# Reshaping a minibinder for ribosomal protein eL27

The target is eL27, a protein of the large ribosomal subunit, here from the swimming crabs of the Portuninae.

Target sequence: MVKVYKPGRVVILLTGKQAGKKAIVIKSNDEGTQDRPYEHGLVAGIERYPRKVTKSMSKKKIARRSKIKPFVRIVNLKHVMPTRYTATDIVFDKVEINKEILKDPARRKKARRMVKAKLEERYKSGKNRWLFQKLRF

Starting binder, 86 residues: GKKKKKEKLLARRLTLQALKMYLKSIVDPLMDFEERREKGDGDDDEDDEKNRRLRQMFRQFMREYRKFDKEEDRLEEEERRRRRHS

In silico complex, binder last:
């Protein structure tokens, strides 16, 4: 079997603040590391999904409703469910978005802004609409 | 007893694997539906009803999983207490 949590794999978080939300694997450590001796992964996902828009709305209203609140965090892979979907066409800058920068609040905030920009660009292009739909109503 | 409790923990780990497989059986069709919608096909009433049912099942699953996760936390806390007394 090919690596389940390969970069680009779309997963559903099962626990925590973002339970039920979709995320994309950036990097996984399937065998653990010295500081985290369990399978874990760095993921980027959507905490607040874009709201519905219509053609009758003003451009300003459409822009407000098209905003995405991202998250970037390390997760225990035991508590995620992998989907069959991948988003390998959404490429994250691993120099600015990695495990080590999450220890620094300022760099973490920058990483979150970069993830937000990538996700919003993808959403506005109209591709991968399944990624931007909530699983719960 | 001690043996009974160990068997219970093993059963819960197998349950976690089964829960993930069940969730996958809900999520994959939901995501497939959204992918097909991108192609401009008109929605059937039957497709809409299936989608609504699957979303209800997803909500129910997340509620039950929260209960499962809370029980895992309780068992871990109980184990921690026993270690302090030994």
């Amino acid at each position: 079997m090919v690596k389940v949590y390969k970069p680009g794999r779309v997963v559903i978080l099962l626990t925590g603040k973002q339970a039920g939300k979709k995320a994309i694997v950036i990097k996984s450590n399937d065998e653990g590391t010295q500081d985290r001796p369990y399978e874990h992964g760095l993921v980027a996902g959507i905490e607040r999904y874009p709201r519905k828009v219509t053609k009758s709305m003003s451009k300003k209203k459409i822009a407000r409703r098209s905003k995405i609140k991202p998250f970037v965090r390390i997760v225990n892979l035991k508590h995620v469910m992998p989907t069959r979907y991948t988003a390998t066409d959404i490429v994250f800058d691993k120099v600015e978005i990695n495990k080590e920068i999450l220890k620094d609040p300022a760099r973490r905030k920058k990483a979150r802004r970069m993830v937000k920009a990538k996700l919003e660009e993808r959403y506005k292009s109209g591709k991968n609409r399944w990624l931007f739909q909530k699983l719960r109503f | 007893g001690k043996k009974k409790k160990k068997e219970k923990l093993l059963a819960r780990r197998l349950t976690l694997q089964a829960l993930k497989m069940y969730l996958k059986s809900i999520v994959d069709p939901l995501m497939d539906f959204e992918e097909r919608r991108e192609k401009g096909d008109g929605d059937d009433d039957e497709d809409d009803e299936k989608n609504r049912r699957l979303r209800q099942m997803f909500r129910q699953f997340m509620r039950e999983y929260r209960k499962f996760d809370k029980e895992e936390d309780r068992l871990e806390e109980e184990e921690r207490r026993r270690r302090r007394h030994s």

The site on the target combines strand residues such as Ile12 and Met81, loops around Leu14, His79 and Arg84, and the end of the chain from Arg129 to Phe137. The binder lays two helices across it.

Every structure here, and every gain, loss or tie, is a computational estimate rather than a measurement. Each step makes replacements in the parent sequence, meaning the best binder so far.

## Step 1: isoleucine in place of Lys24, glutamate in place of Asp32, leucine in place of Glu38

This variant's engagement with the target likely intensifies. All three positions lie in the first helix. Ile24 keeps lysine's contact with the target's Met81 and adds Pro82, a good setting for a nonpolar side chain. Glu32 retains the salt bridge to target Arg84 but gives up hydrogen bonds to Tyr85. Leu38 extends its packing from target Arg129 to Trp130 and Gln133. The credit cannot be divided, and all three enter the parent sequence.

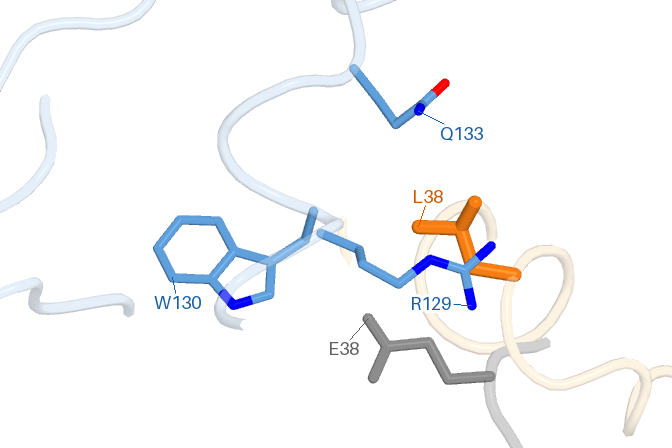
Leucine (orange, new) in place of Glu38 (gray, old) beside target Arg129, Trp130 and Gln133 (blue), with the old binder laid onto the new pose. Each close-up shows one of several predicted models, with close polar atoms joined by dashes; a bond that most other predictions lack is treated as absent in the text.

## Step 2: methionine in place of Arg55, phenylalanine in place of Tyr65, methionine in place of Glu76

Computationally, this second-helix set falls far short of the parent sequence. No reliable binding arrangement emerges. Arg55 lay against the target's Arg136 and Phe137, while Glu76 had no steady partner. Tyr65 hydrogen-bonded to target His79 and the Lys78 backbone, so losing its hydroxyl is a plausible, though unisolated, cause.

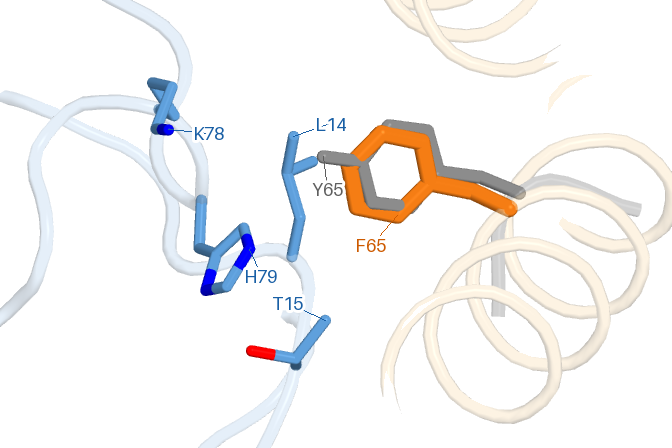
Phenylalanine in place of Tyr65, with target Leu14, Thr15, Lys78 and His79.

## Step 3: glutamine in place of Glu34

With Gln34 in the first helix, the interface is predicted to become stronger. The glutamate had no consistent contact. Glutamine rests against the target's Gln133 and Leu135 and hydrogen-bonds to Gln133 and the backbone of Lys134 and Arg136. Its amide can donate hydrogen bonds as well as accept them, which probably suits this exposed backbone. Gln34 is carried forward.

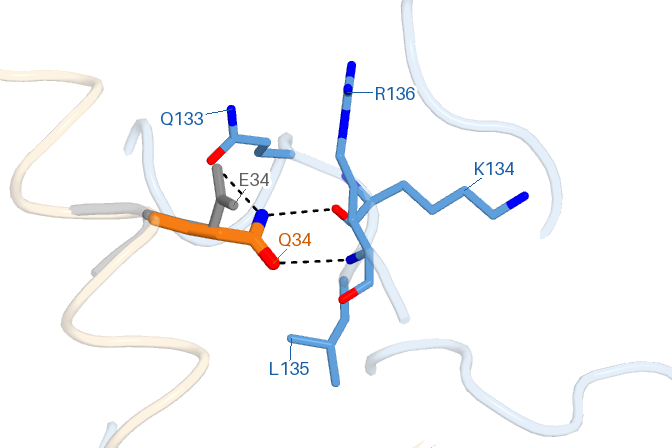
Glutamine in place of Glu34, with target Gln133, Lys134, Leu135 and Arg136.

## Step 4: glutamate in place of Gln34, phenylalanine in place of Tyr65, asparagine in place of Arg66

This variant's grip on the target likely fades sharply. Glu34 trades glutamine's hydrogen bonds for a salt bridge to target Arg136. Phe65 still touches the target's Leu14 and Thr15 but loses Lys78 and His79, and position 66 shifts from Ala19 to Thr15. Undoing the previous gain probably costs something, and the missing hydroxyl may too. The parent sequence stays.

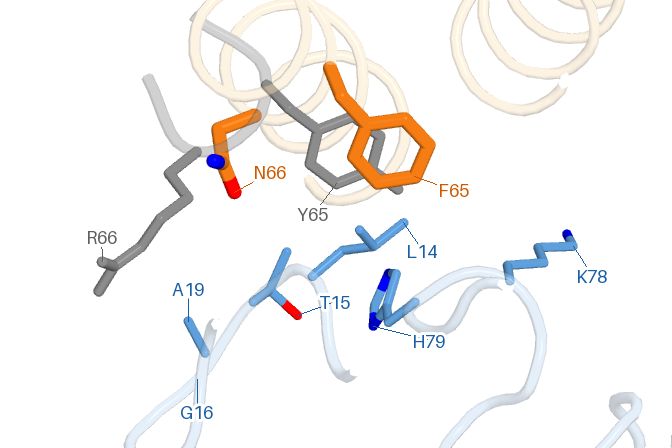
Phenylalanine in place of Tyr65 and asparagine in place of Arg66, with target Leu14, Thr15, Gly16, Ala19, Lys78 and His79.

## Step 5: asparagine in place of Asp28, isoleucine in place of Phe58, threonine in place of Asp69

The set is predicted to underperform the parent sequence by a wide margin. Asn28 moves its hydrogen bond from the target's Arg84 backbone to that of Pro82. Phe58 spanned target Met81, Leu135 and Phe137, whereas the smaller isoleucine reaches only Phe137, probably leaving that nonpolar patch underfilled. Thr69 exchanges target Thr15 for Lys78 and His79. None is kept.

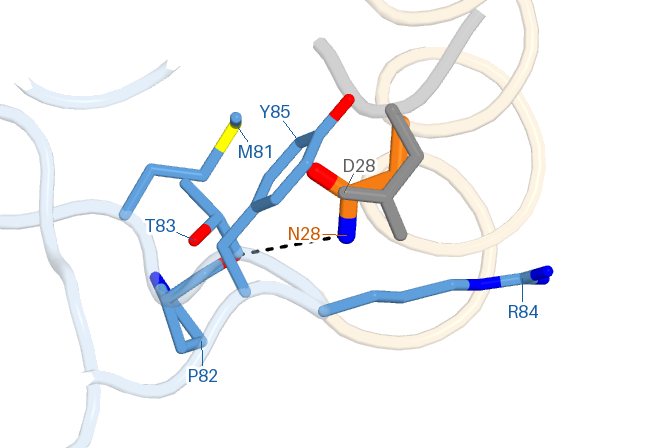
Asparagine in place of Asp28, with target Met81, Pro82, Thr83, Arg84 and Tyr85.

## Step 6: tyrosine in place of Arg66

With Tyr66, the modelled interface becomes neither stronger nor weaker. Arginine touched the target's Ala19, and the ring finds no lasting partner, suggesting that the old contact contributed little. Arg66 stays for now.

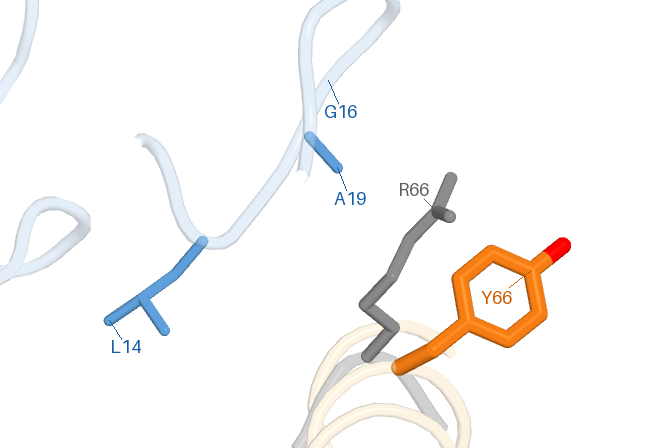
Tyrosine in place of Arg66, with target Leu14, Gly16 and Ala19.

## Step 7: histidine in place of Asp28, lysine in place of Glu35, glutamate in place of Arg55

Engagement likely drops steeply for this variant. The binder adopts a different pose, in which His28 and Glu55 have no steady contacts. Glu35 had a salt bridge to the target's Arg84 and a hydrogen bond to Tyr85; lysine instead touches Val4. Removing two acids near Arg84 may unseat the first helix. The set is dropped.

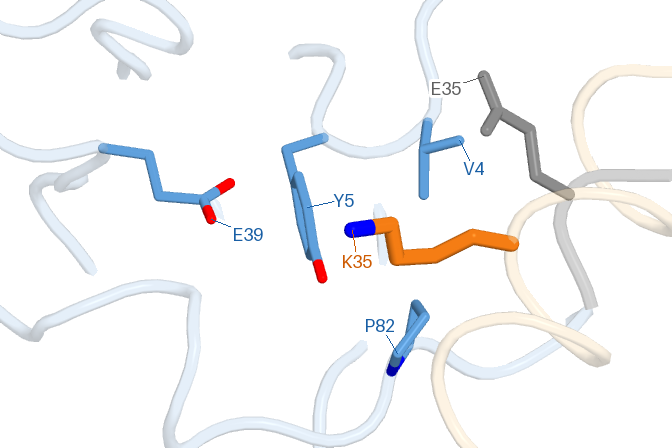
Lysine in place of Glu35, with target Val4, Tyr5, Glu39 and Pro82 and the old binder laid onto the new pose.

## Step 8: glutamine in place of Arg55, glutamine in place of Arg66, histidine in place of Asp69

This second-helix trio outperforms the parent sequence in the predictions. Gln55 gives up contact with the target's Arg136 and Phe137. Gln66 leaves target Ala19 and hydrogen-bonds to the Leu14 backbone, while His69 keeps Thr15 and adds His79. Elsewhere, binder Glu72 gains a salt bridge to target Lys78, though binder Gln34 loses some contacts. Shedding arginines may help against so basic a target, but no replacement is isolated. All three are carried forward.

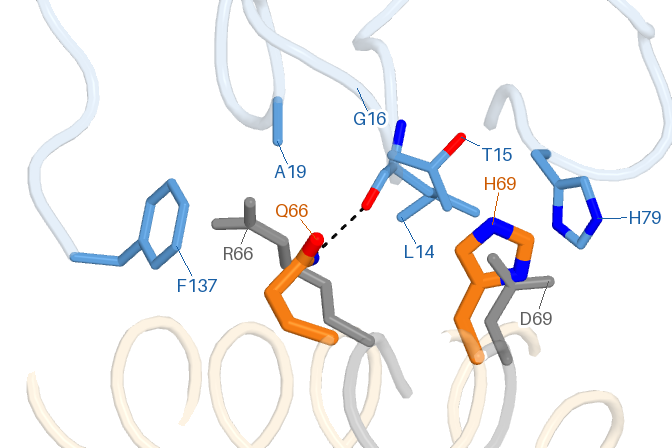
Glutamine in place of Arg66 and histidine in place of Asp69, with target Leu14, Thr15, Gly16, Ala19, His79 and Phe137.

## Step 9: glutamate in place of Arg37

With Glu37, the interface is expected to hold about the same strength. This first-helix position had no steady contact and now forms a salt bridge with the target's Arg136. Surface charge pairs often barely repay the cost of shedding water, which may apply here. The parent sequence is unchanged.

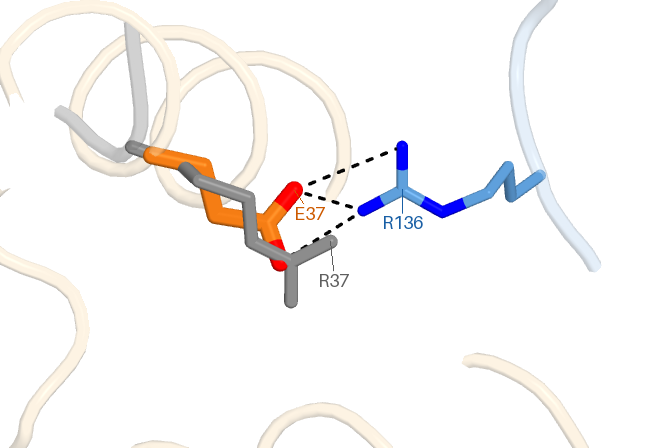
Glutamate in place of Arg37, with target Arg136.

## Step 10: alanine in place of Leu30, threonine in place of Phe58, aspartate in place of Glu72

This variant's engagement likely weakens greatly. Ala30 only grazes the target's Leu135, as leucine did, and Asp72 preserves the salt bridge to Lys78. The clearest change is at 58, where threonine keeps target Phe137 but loses Leu135 and Arg136. As in step 5, suspicion falls on removing the ring. The set is discarded.

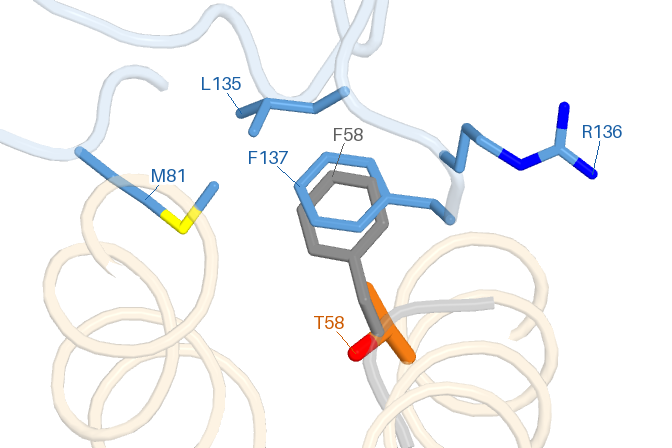
Threonine in place of Phe58, with target Met81, Leu135, Arg136 and Phe137.

## Step 11: glutamine in place of Glu32, glutamine in place of Leu38, leucine in place of Met62

The computed standing of this set is below that of the parent sequence. Gln32 loses the salt bridge to target Arg84, and Gln38 retains only its packing against Arg129. Leu62 meets the same target residues as methionine: Leu14, Ala19 and Phe137. However, binder Leu23 loses target Met81, and binder Lys20 loses its hydrogen bond to the Leu77 backbone. None of the three is adopted.

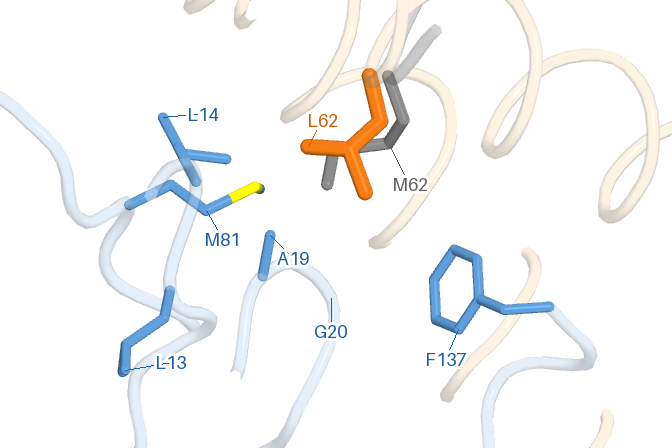
Leucine in place of Met62, with target Leu13, Leu14, Ala19, Gly20, Met81 and Phe137.

## Step 12: phenylalanine in place of Leu23, valine in place of Ile24, lysine in place of Arg59

Under these replacements, the interface is predicted to become much weaker. The binder finds no convincing position on the target. Leu23 and Ile24 both sat against the target's Met81, and Arg59 against Phe137. A bulky ring beside a shortened neighbor may spoil the fit around Met81, but there are no new contacts to test that idea. The parent sequence stands.

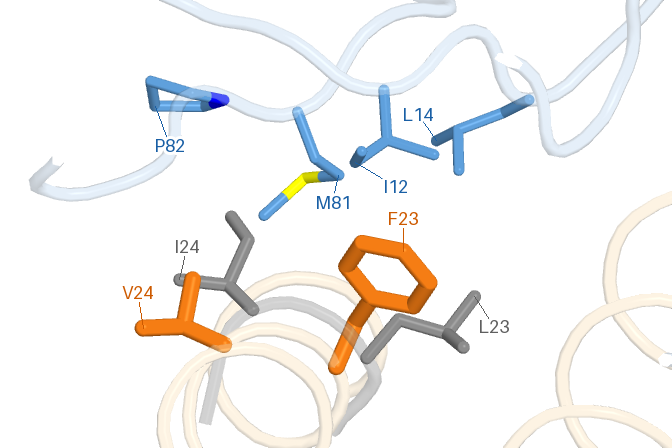
Phenylalanine in place of Leu23 and valine in place of Ile24, with target Ile12, Leu14, Met81 and Pro82.

## Step 13: serine in place of Glu32

The Ser32 variant's engagement likely remains steady. Serine only brushes the target's Arg84 and Tyr85, so the salt bridge to Arg84 appears dispensable. Its loss is therefore an unlikely explanation for step 11. Glu32 is retained.

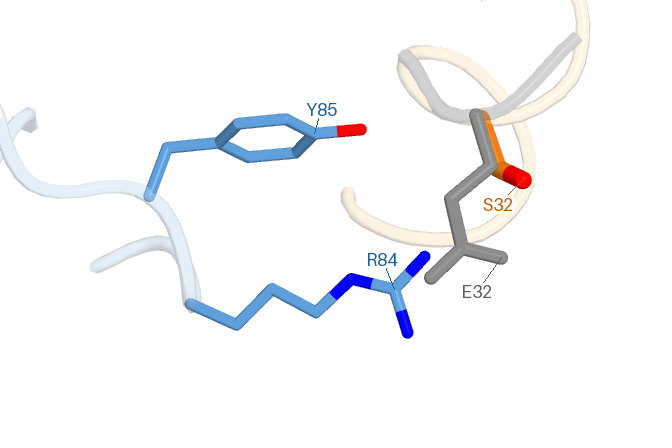
Serine in place of Glu32, with target Arg84 and Tyr85.

## Step 14: proline in place of Asp28, isoleucine in place of Glu32, alanine in place of Glu35

This set is predicted to trail the parent sequence badly. Pro28 and Ile32 lose their hold on the target's Thr83–Arg84 stretch, and Ala35 gives up Tyr85 and Trp130 for a faint touch on Gln133. Three acids facing this loop disappear together, and proline may also distort the helix. Nothing is carried forward.

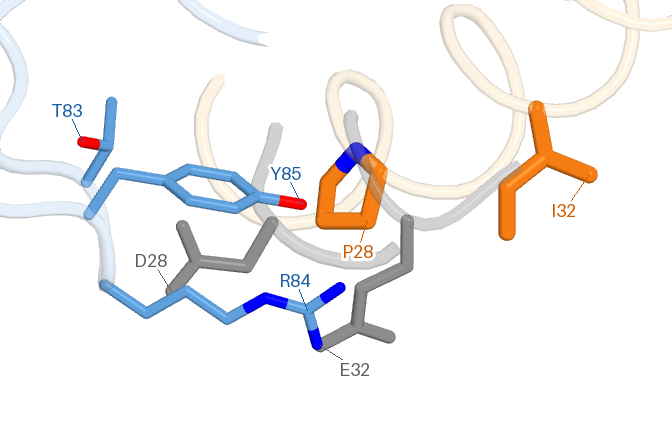
Proline in place of Asp28 and isoleucine in place of Glu32, with target Thr83, Arg84 and Tyr85.

## Step 15: aspartate in place of Lys20, glutamine in place of Asp28, asparagine in place of Met31

With these first-helix replacements, the modelled interface weakens drastically. No dependable pose remains. Lys20 hydrogen-bonded to the backbone of the target's Leu77, Lys78 and Val80, a donor role that aspartate cannot fill. Met31 nestled among target Lys22, Thr83, Tyr85 and Trp130, where asparagine is probably too short and polar. Either loss, or that of Asp28, could be responsible. All three are rejected.

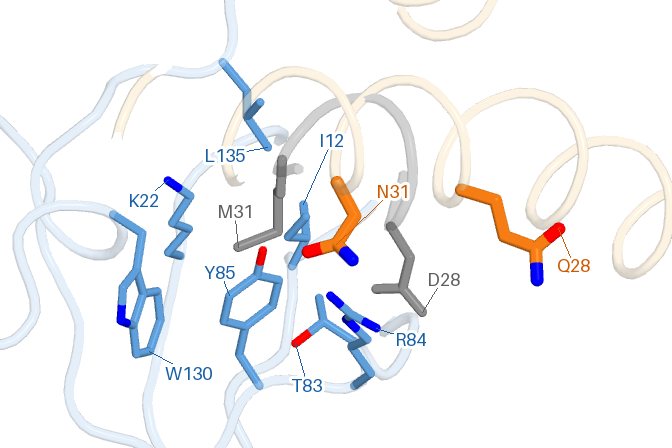
Asparagine in place of Met31 and glutamine in place of Asp28, with target Ile12, Lys22, Thr83, Arg84, Tyr85, Trp130 and Leu135 and the variant laid onto the earlier design's pose.

## Step 16: lysine in place of Glu32, glutamine in place of Arg59, methionine in place of Glu72

This variant's hold on the target likely fades a great deal. Lys32 puts a positive charge beside the target's Arg84, and binder Asp28 loses its hydrogen bond to that residue's backbone. Gln59 still touches target Phe137, while Met72 contacts Lys78 without a salt bridge. Since serine is tolerated at 32, repulsion seems a likelier problem there than the missing acid. The parent sequence remains.

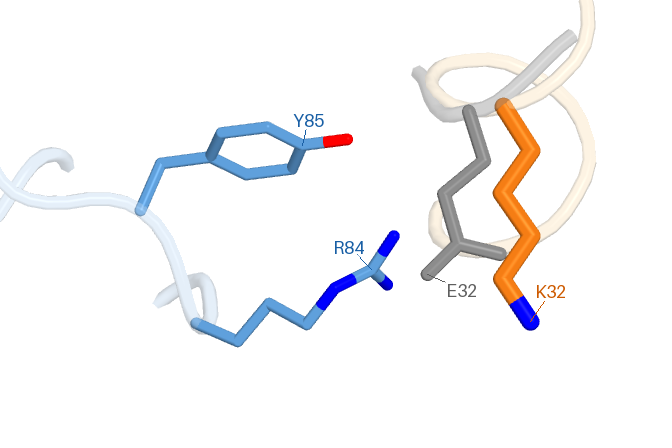
Lysine in place of Glu32, with target Arg84 and Tyr85.

## Step 17: leucine in place of Met62

On its own, Leu62 is predicted to underperform the parent sequence. It keeps the target's Leu14 and Ala19 but this time loses Phe137. As in step 11, binder Leu23 slips off target Met81 and binder Lys20 loses its bond to Leu77. Branched leucine may seat the helices less well than flexible methionine, which could also account for that earlier decline. Met62 stays.

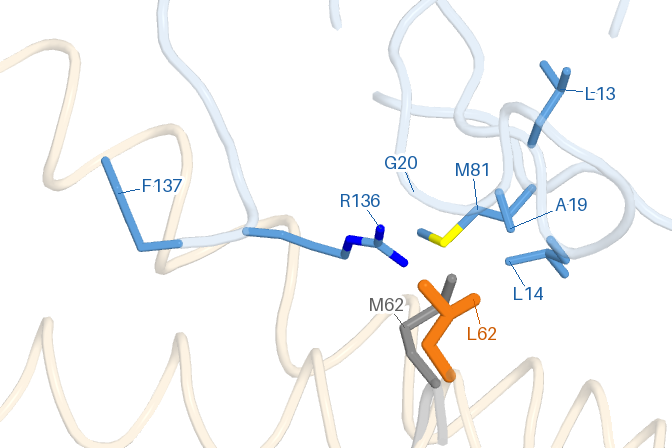
Leucine in place of Met62, with target Leu13, Leu14, Ala19, Gly20, Met81, Arg136 and Phe137.

## What eL27 wants from a binder

The best design is the one from step 8, carrying Ile24, Glu32, Gln34, Leu38, Gln55, Gln66 and His69. It is predicted to bind far better than the start, with a confidently modelled interface.

Final sequence: GKKKKKEKLLARRLTLQALKMYLISIVDPLMEFQERRLKGDGDDDEDDEKNRRLQQMFRQFMREYQKFHKEEDRLEEEERRRRRHS

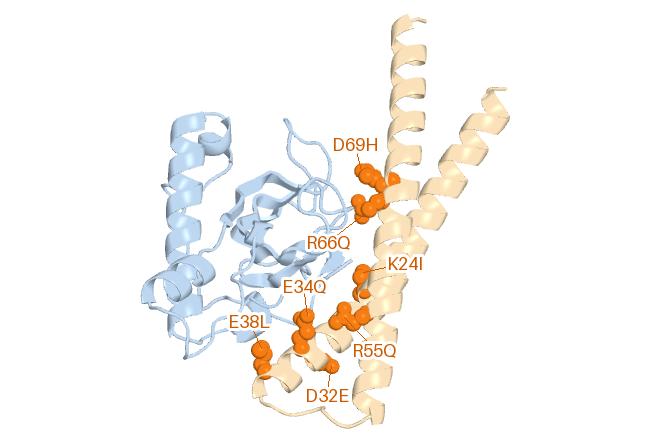
The final complex, with the target pale blue, the binder pale orange and side chains that differ from the start as orange spheres.

The predictions favor a nonpolar center: binder Leu23, Ile24 and Val27 around target Met81, Met31 against Tyr85 and Trp130, and Phe58 and Met62 by the target's final residues and Leu14. Leu38 extends the packing to target Arg129.

Around that center, they favor hydrogen-bonding side chains, often aimed at the target's backbone: binder Lys20, Asp28, Gln34, Glu35, Tyr65 and Gln66. His69 and Glu72 cover target His79 and Lys78. Single replacements support glutamine over glutamate at 34 and methionine over leucine at 62; the other preferences rest on contacts and grouped changes.

The predictions discourage shrinking Phe58, removing Tyr65's hydroxyl, replacing Asp28, or placing lysine near target Arg84. Salt bridges alone are a poor guide, since adding one at binder position 37 or removing one at 32 leaves predicted binding about the same.